# Recognition of an AraC effector-binding domain by a helical minibinder

A binder that covers a mixed protein surface must fit its nonpolar patches while accommodating the charged groups among them, which are costly to strip of water. The site on this AraC effector-binding domain-containing protein from Alphaproteobacteria posed that problem, with aromatic and methionine side chains lying among arginine and acidic residues.

Target sequence: MGGSRAGRGTMKFEMTEVSERPYLYVERTTGMDPEEIGAAMGAAFGEVAAFLQEHDIAPTCPPLSAYYDFDPEKLTFRAGFPVAETDLERAAGTIEAGTLPAGRVMTFTHVGPYARLRDSYAELMAHMAENGLEFAGPAWESYVDDPAKVPEDELRTVVYVMVAGPE

Starting binder, 75 residues: MMTYEEAVEILKKKAEEGDRFSQIELKVLEIMEEKLPDNEKKEKLNELLEKYDEEGGIYTSIIYKQAFMLYFSNR

Predicted complex (target, then binder):
């Protein structure tokens, strides 16, 4: 059998309603260098994960990254873990508490390497243009599978985009 | 949050200074602004991805995510 299978199928975009989701996170800003971005994301998730373990806080959902705004000179992201609402008051130091908003989202599941998310976002852009949708913010990526335990071509990433416009 | 036009002007200045991120970002935005059927835009976006495949998937994924947020905001 030659080569690994990548997630190449046609994306299924779904419109749905999500509930408000409490999470603990850190926010980081980087330049656009790929190595700097990768290191910053790894460090950010590691920092929140260590905080949760030290304080015996159980995440309620997989880790996520969230994006609110575009800046042409820098990348700002939030890295974090959903938690019970009662754990929000546990935030301390660099760890922040917040909620992902309730409302209408466009959602899809990317199956495959994180390096191939570019394909899914290209399809999303075409889909949103076709349907007259606008980005209301935020967008977030939920990393369902542990990359240390799941083959790269089977990794599931669920993407949520807060949208405005026609249903 | 800055407007689409303000962001594009910053990207143009950085691209003229040689910034690679800005150069690729502008190409994505140009494709999105073209008066083309959506399937042709998808094809052009995919061709652009293949051209810059050596830049790495994480890098191009970030470019497309940010172009997405910029282009579809301010409606």
């Amino acid at each position: 059998m030659g080569g690994s299978r990548a997630g190449r199928g046609t994306m299924k975009f779904e419109m749905t309603e999500v509930s408000e989701r409490p999470y603990l996170y850190v926010e980081r800003t980087t330049g656009m260098d790929p190595e700097e971005i990768g290191a910053a994301m790894g460090a950010a998730f590691g920092e929140v994960a260590a905080f949760l373990q030290e304080h015996d806080i159980a995440p309620t959902c997989p880790p996520l990254s969230a994006y609110y705004d575009f800046d042409p000179e820098k990348l700002t992201f939030r890295a974090g873990f959903p938690v019970a609402e009662t754990d929000l008051e546990r935030a301390a130091g660099t760890i922040e508490a917040g909620t992902l908003p309730a409302g209408r989202v466009m959602t899809f599941t990317h199956v495959g390497p994180y390096a191939r998310l570019r394909d899914s976002y290209a399809e999303l852009m075409a889909h949103m243009a076709e349907n007259g949708l606008e980005f209301a913010g935020p967008a977030w990526e939920s990393y369902v599978d542990d990359p240390a335990k799941v083959p790269e071509d089977e990794l599931r990433t669920v993407v949520y985009v807060m949208v405005a416009g026609p249903e | 949050m800055m407007t689409y036009e303000e962001a594009v002007e910053i990207l143009k200045k950085k691209a003229e200074e040689g910034d690679r991120f800005s150069q690729i970002e502008l190409k994505v935005l140009e494709i999105m602004e073209e008066k083309l059927p959506d399937n042709e835009k998808k094809e052009k976006l995919n061709e652009l991805l293949e051209k810059y495949d050596e830049e790495g998937g994480i890098y191009t994924s970030i470019i497309y995510k940010q172009a997405f947020m910029l282009y579809f905001s301010n409606r």

All structures and binding effects described here came from computation rather than experiment. Each design was made from the running best and compared with it.

## Helix 4 and the target's tyrosines and loops

The first design, K65H, underperformed in silico, leaving the starting binder as the running best. On binder helix 4, Lys65 had packed against target Tyr67 and Tyr121, hydrogen-bonded to Tyr67 and formed a salt bridge with Glu141. Histidine kept only the Tyr67 packing, suggesting that its short, rigid ring fitted the space poorly.

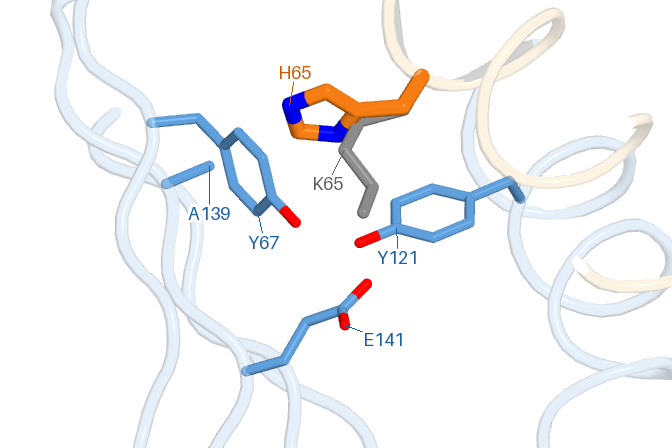
K65H beside target Tyr67, Tyr121 and Glu141, with the old side chain gray, the new one orange and target residues blue. These views use one predicted model apiece and draw its polar contacts as dashes; the text counts only contacts that most of the models share.

L49D+F72I was a far poorer predicted binder and yielded no reliable complex. Binder Leu49, on helix 3, had rested against target Arg118. Binder Phe72, on helix 4, had contacted target Met125, Met128, Ala129, Glu134 and Phe135, with a backbone hydrogen bond to the last. Either loss could have been responsible.

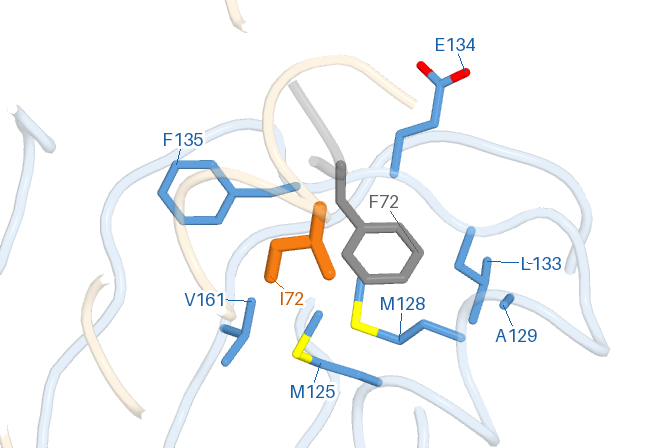
F72I near target Met125, Met128 and Phe135.

A7V+S22R was predicted to be neutral and was not kept. On binder helix 1, Val7 added target Pro72 to alanine's contact with Phe70. On helix 2, Arg22 reached target Met32 and the Pro72 backbone, where serine had had no lasting partner. Losses elsewhere, including a hydrogen bond from binder Gln66 to the target Asp71 backbone, may have offset these gains.

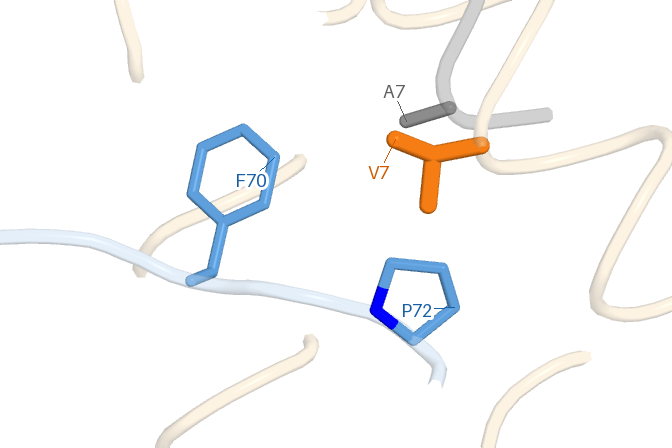
A7V beside target Phe70 and Pro72.

## Around target Phe70 and the Arg118 helix

With E25N, predicted affinity fell sharply, and the binder could not be placed with confidence. Glu25, on binder helix 2, had only grazed target Phe70, so lost contacts explained little. Asparagine's weak preference for helices may have mattered.

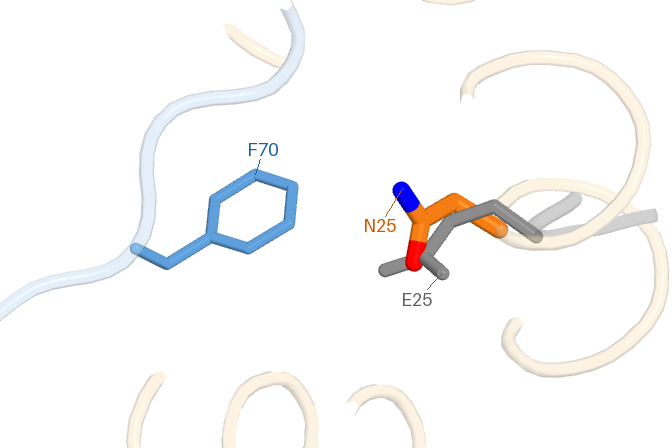
E25N, overlaid on the earlier pose, near target Phe70.

G57N+Y64Q also scored far below the running best in silico, with no dependable pose. On binder helix 4, Gly57 had skimmed target Ala115 and Arg118, while Tyr64 had packed against Ala122. Crowding at the glycine and removal of the aromatic ring were both plausible causes.

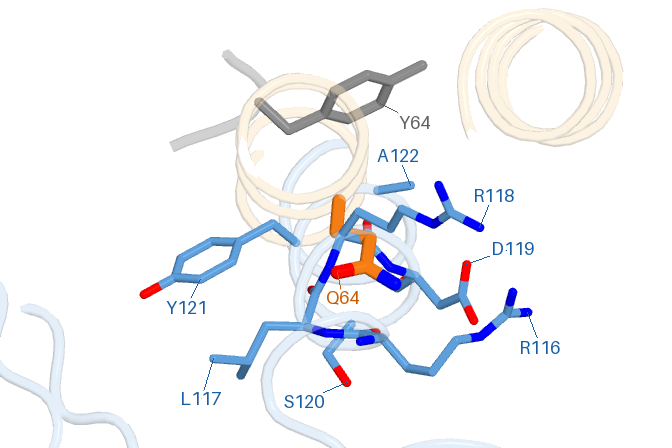
Y64Q, overlaid on the earlier pose, near target Arg118, Tyr121 and Ala122.

K65L+F72R was predicted to be strongly deleterious, and its binding geometry was uncertain. Leucine could not form the polar bonds of binder Lys65, while arginine brought charge to a position that had faced target Met125, Met128 and Phe135. This design alone could not separate the effects.

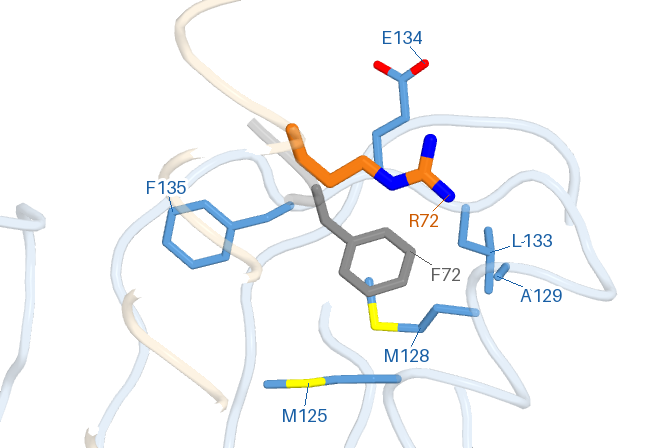
F72R near target Met125, Met128 and Phe135.

E25R+L70Y underperformed badly in silico and likewise gave no trustworthy complex. Binder Glu25 had lain at the edge of target Phe70, and Leu70 on binder helix 4 had packed against it. Reversing a charge and adding bulk beside the same ring may have disturbed its fit.

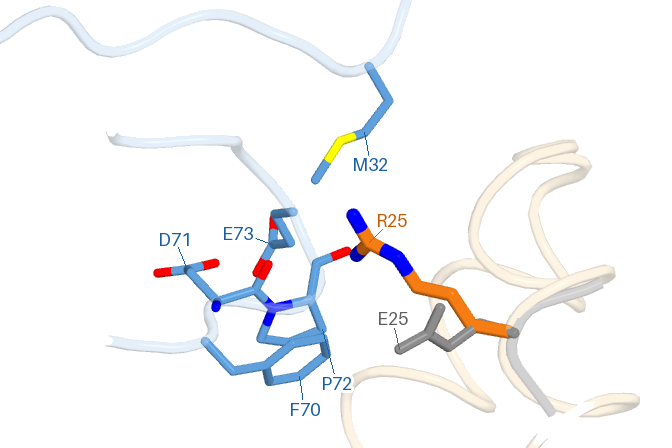
E25R, overlaid on the earlier pose, near target Phe70 and Pro72.

## The nonpolar faces of helices 2 and 4

K65L alone outperformed the starting binder in silico and became the running best. Leucine gave up the hydrogen bond to target Tyr67 and the salt bridge to Glu141 but, unlike histidine, packed against both Tyr67 and Tyr121. Lysine's polar bonds may not have repaid the cost of removing its charge from water. The result also implicated F72R, alone or in combination, in the earlier outcome of K65L+F72R.

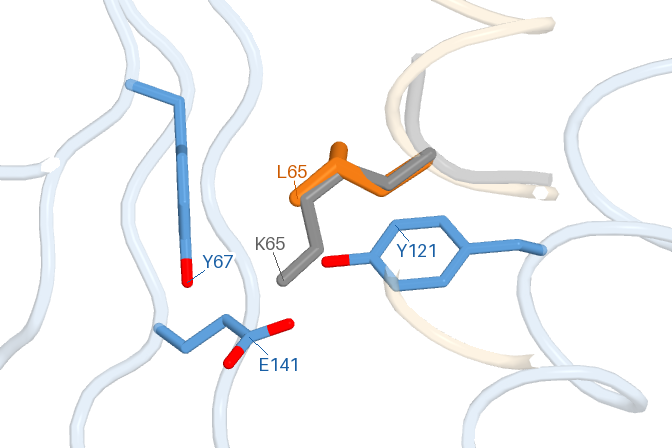
K65L beside target Tyr67, Tyr121 and Glu141.

Predicted affinity rose again with E25M+F68L, and both substitutions were carried forward. Binder Met25 packed against target Phe70, with which glutamate had no stable contact in the running best. A flexible, nonpolar chain plausibly suited that ring better than asparagine or arginine. On helix 4, Leu68 retained target Leu124, Met125 and Met128 but lost Phe135 and Val161. Binder Tyr59 also gained a hydrogen bond to the target Met32 backbone. Neither substitution could be credited separately.

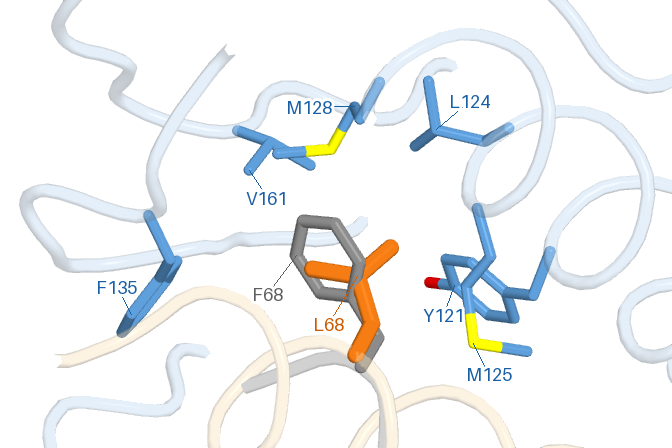
F68L among target Leu124, Met125, Met128 and Phe135.

M32W+L70I proved a much poorer predicted binder. Trp32, on binder helix 2, added target Ala126 to methionine's contact with Met125, and binder Ile70 still met target Phe70. However, binder Met25 lost its packing and Tyr59 its new hydrogen bond. The bulky indole or the β-branched isoleucine may have shifted the helices.

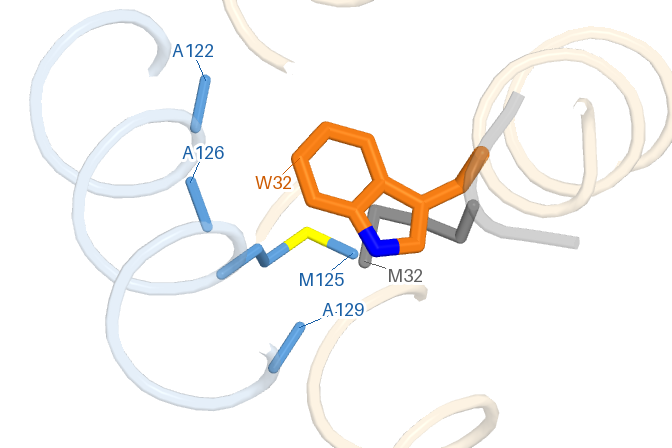
M32W beside target Met125 and Ala126.

L49D+F72I, repeated on the current running best, was again predicted to be strongly deleterious. This time a pose was available. Binder Asp49 formed a salt bridge with target Arg118 but lay near the like charge of Asp119. Binder Ile72 kept phenylalanine's packing partners yet lost the backbone hydrogen bond to target Phe135. Repulsion, the missing bond or both could have outweighed the new ion pair.

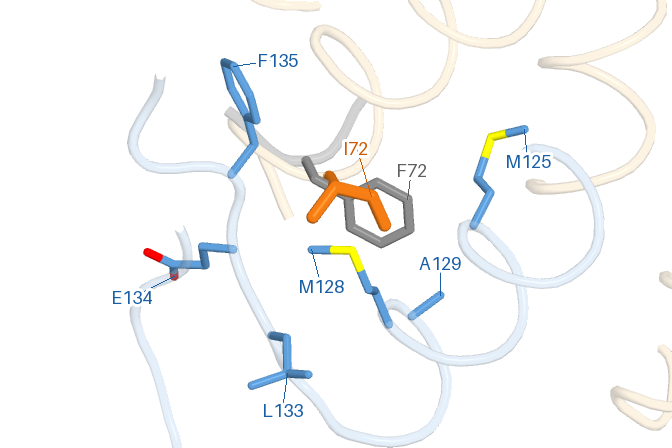
F72I beside target Met125, Met128, Glu134 and Phe135.

## The binder's C-terminal end

L70G+R75H left predicted affinity essentially unchanged and was not retained. Binder Gly70 kept only a trace of leucine's contact with target Phe70. In the terminal loop, binder Arg75 had brushed target Glu134, and histidine found no steady partner. Leucine's packing therefore seemed dispensable, unless the histidine compensated for it.

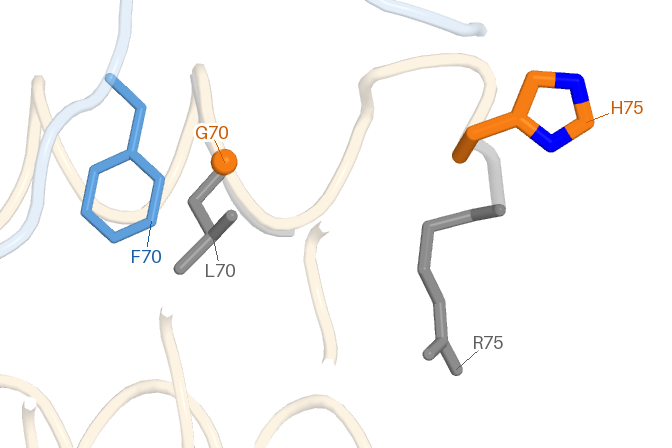
L70G+R75H, with target Phe70 shown.

T60V+F72R scored below the running best in silico. On binder helix 4, Val60 replaced threonine's hydrogen bond to target Arg118 with simple packing. Binder Arg72 touched only target Glu134, abandoning the nonpolar patch and the backbone bond to Phe135. Both substitutions removed plausible anchors, so the cost could not be assigned to one.

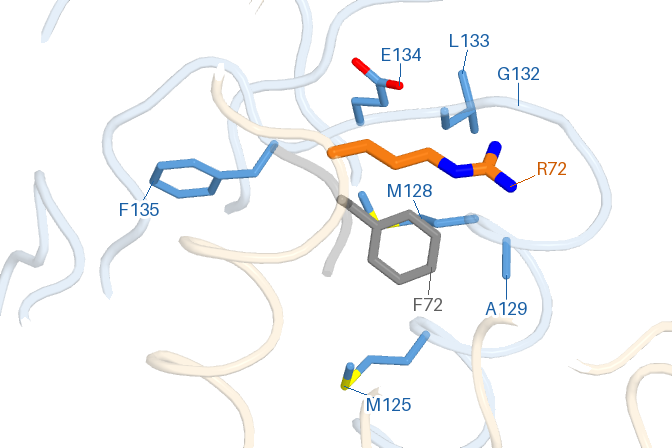
F72R near target Met125, Glu134 and Phe135.

## Supporting helices and the Arg118 flank

I31K caused a steep fall in predicted affinity, with no credible pose. Ile31, on binder helix 2, had made no consistent contact with the target, so the interface offered no explanation. Lysine may have disrupted the binder's own packing.

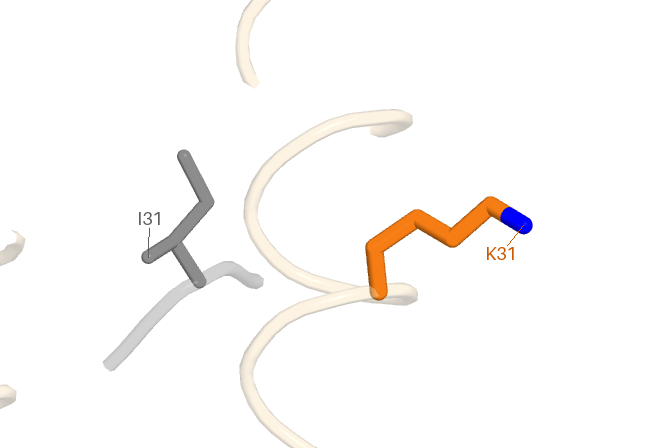
I31K, overlaid on the earlier pose, with no target residue close enough to be drawn.

I58E+Y64F was a better predicted binder and became the running best. On binder helix 4, Glu58 preserved isoleucine's contacts with target Tyr114 and Ala115. Binder Phe64 kept target Arg118 and Ala122 while exchanging Met125 for Tyr121. Nearby, binder Ile62 gained target Met41, and binder Leu68 traded Leu124 for Phe135. Removing the hydroxyl may have let the ring settle better, although the glutamate could equally have contributed.

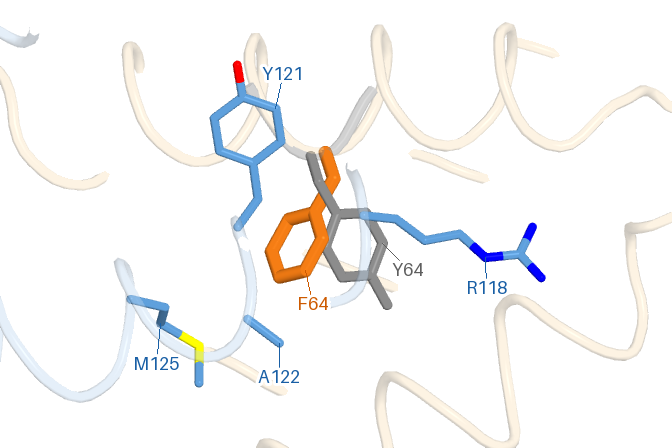
Y64F beside target Arg118, Tyr121, Ala122 and Met125.

L11I+T60Q underperformed in silico and was discarded. On binder helix 1, Ile11 kept leucine's contacts with target Phe70 and Pro72. Binder Gln60 lost threonine's hydrogen bond to target Arg118, and binder Lys42 lost its salt bridge to Glu123. As with Val60, the missing Arg118 bond was a plausible cause, though neither substitution at position 60 was tested alone.

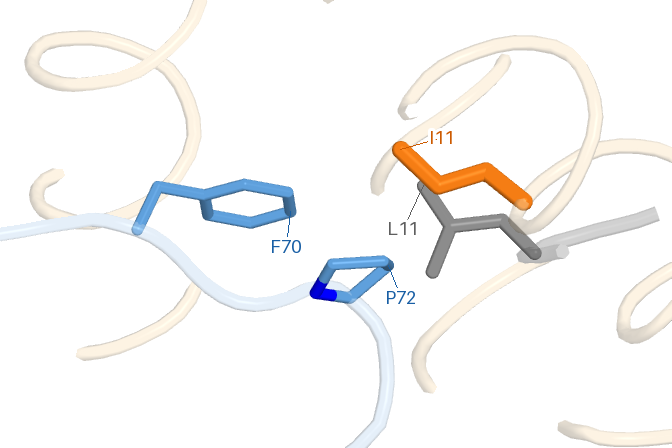
L11I beside target Phe70 and Pro72.

## The assembled interface

The best design overall carried E25M+I58E+Y64F+K65L+F68L. It was a far better predicted binder than the start, with a confidently modelled interface.

Final sequence: MMTYEEAVEILKKKAEEGDRFSQIMLKVLEIMEEKLPDNEKKEKLNELLEKYDEEGGEYTSIIFLQALMLYFSNR

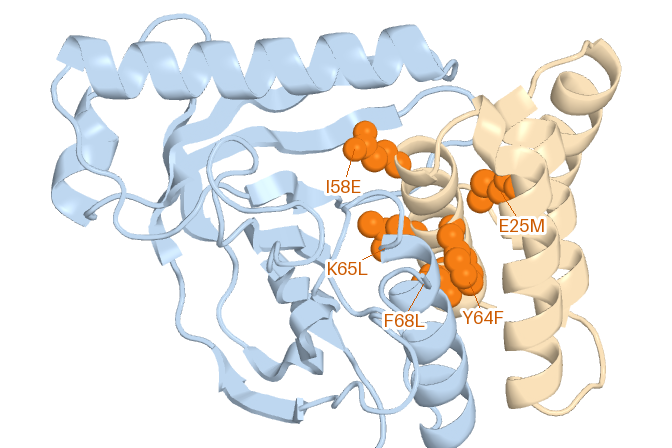
The final complex, with the target pale blue, the binder pale orange and side chains that differ from the start as orange spheres.

The predictions favored a largely nonpolar face on binder helix 4. The clearest evidence was for leucine, over lysine or histidine, at position 65 against target Tyr67 and Tyr121. Binder Phe64 and Leu68 also packed against Tyr121, and binder Met25 against target Phe70, although each arrived with a second substitution. Binder Phe72 covered target Met125, Met128 and Phe135, and every design replacing it fared worse, always with another change present.

Polar contacts accompanied this core. Binder Thr60 and Asp53 engaged target Arg118, Lys42 paired with Glu123, and Ser61 and Tyr59 bonded to the target backbone. The predictions favored keeping a small hydrogen-bonding side chain at binder position 60, while Leu70 and Arg75 appeared less essential.

They argued against asparagine at binder position 25 and lysine at 31 and, less directly, against aspartate at 49, tryptophan at 32, glutamine at 64 and arginine at 25 or 72. Overall, they favored well-fitted nonpolar side chains against the target's aromatic rings, on a binder whose own packing stayed intact.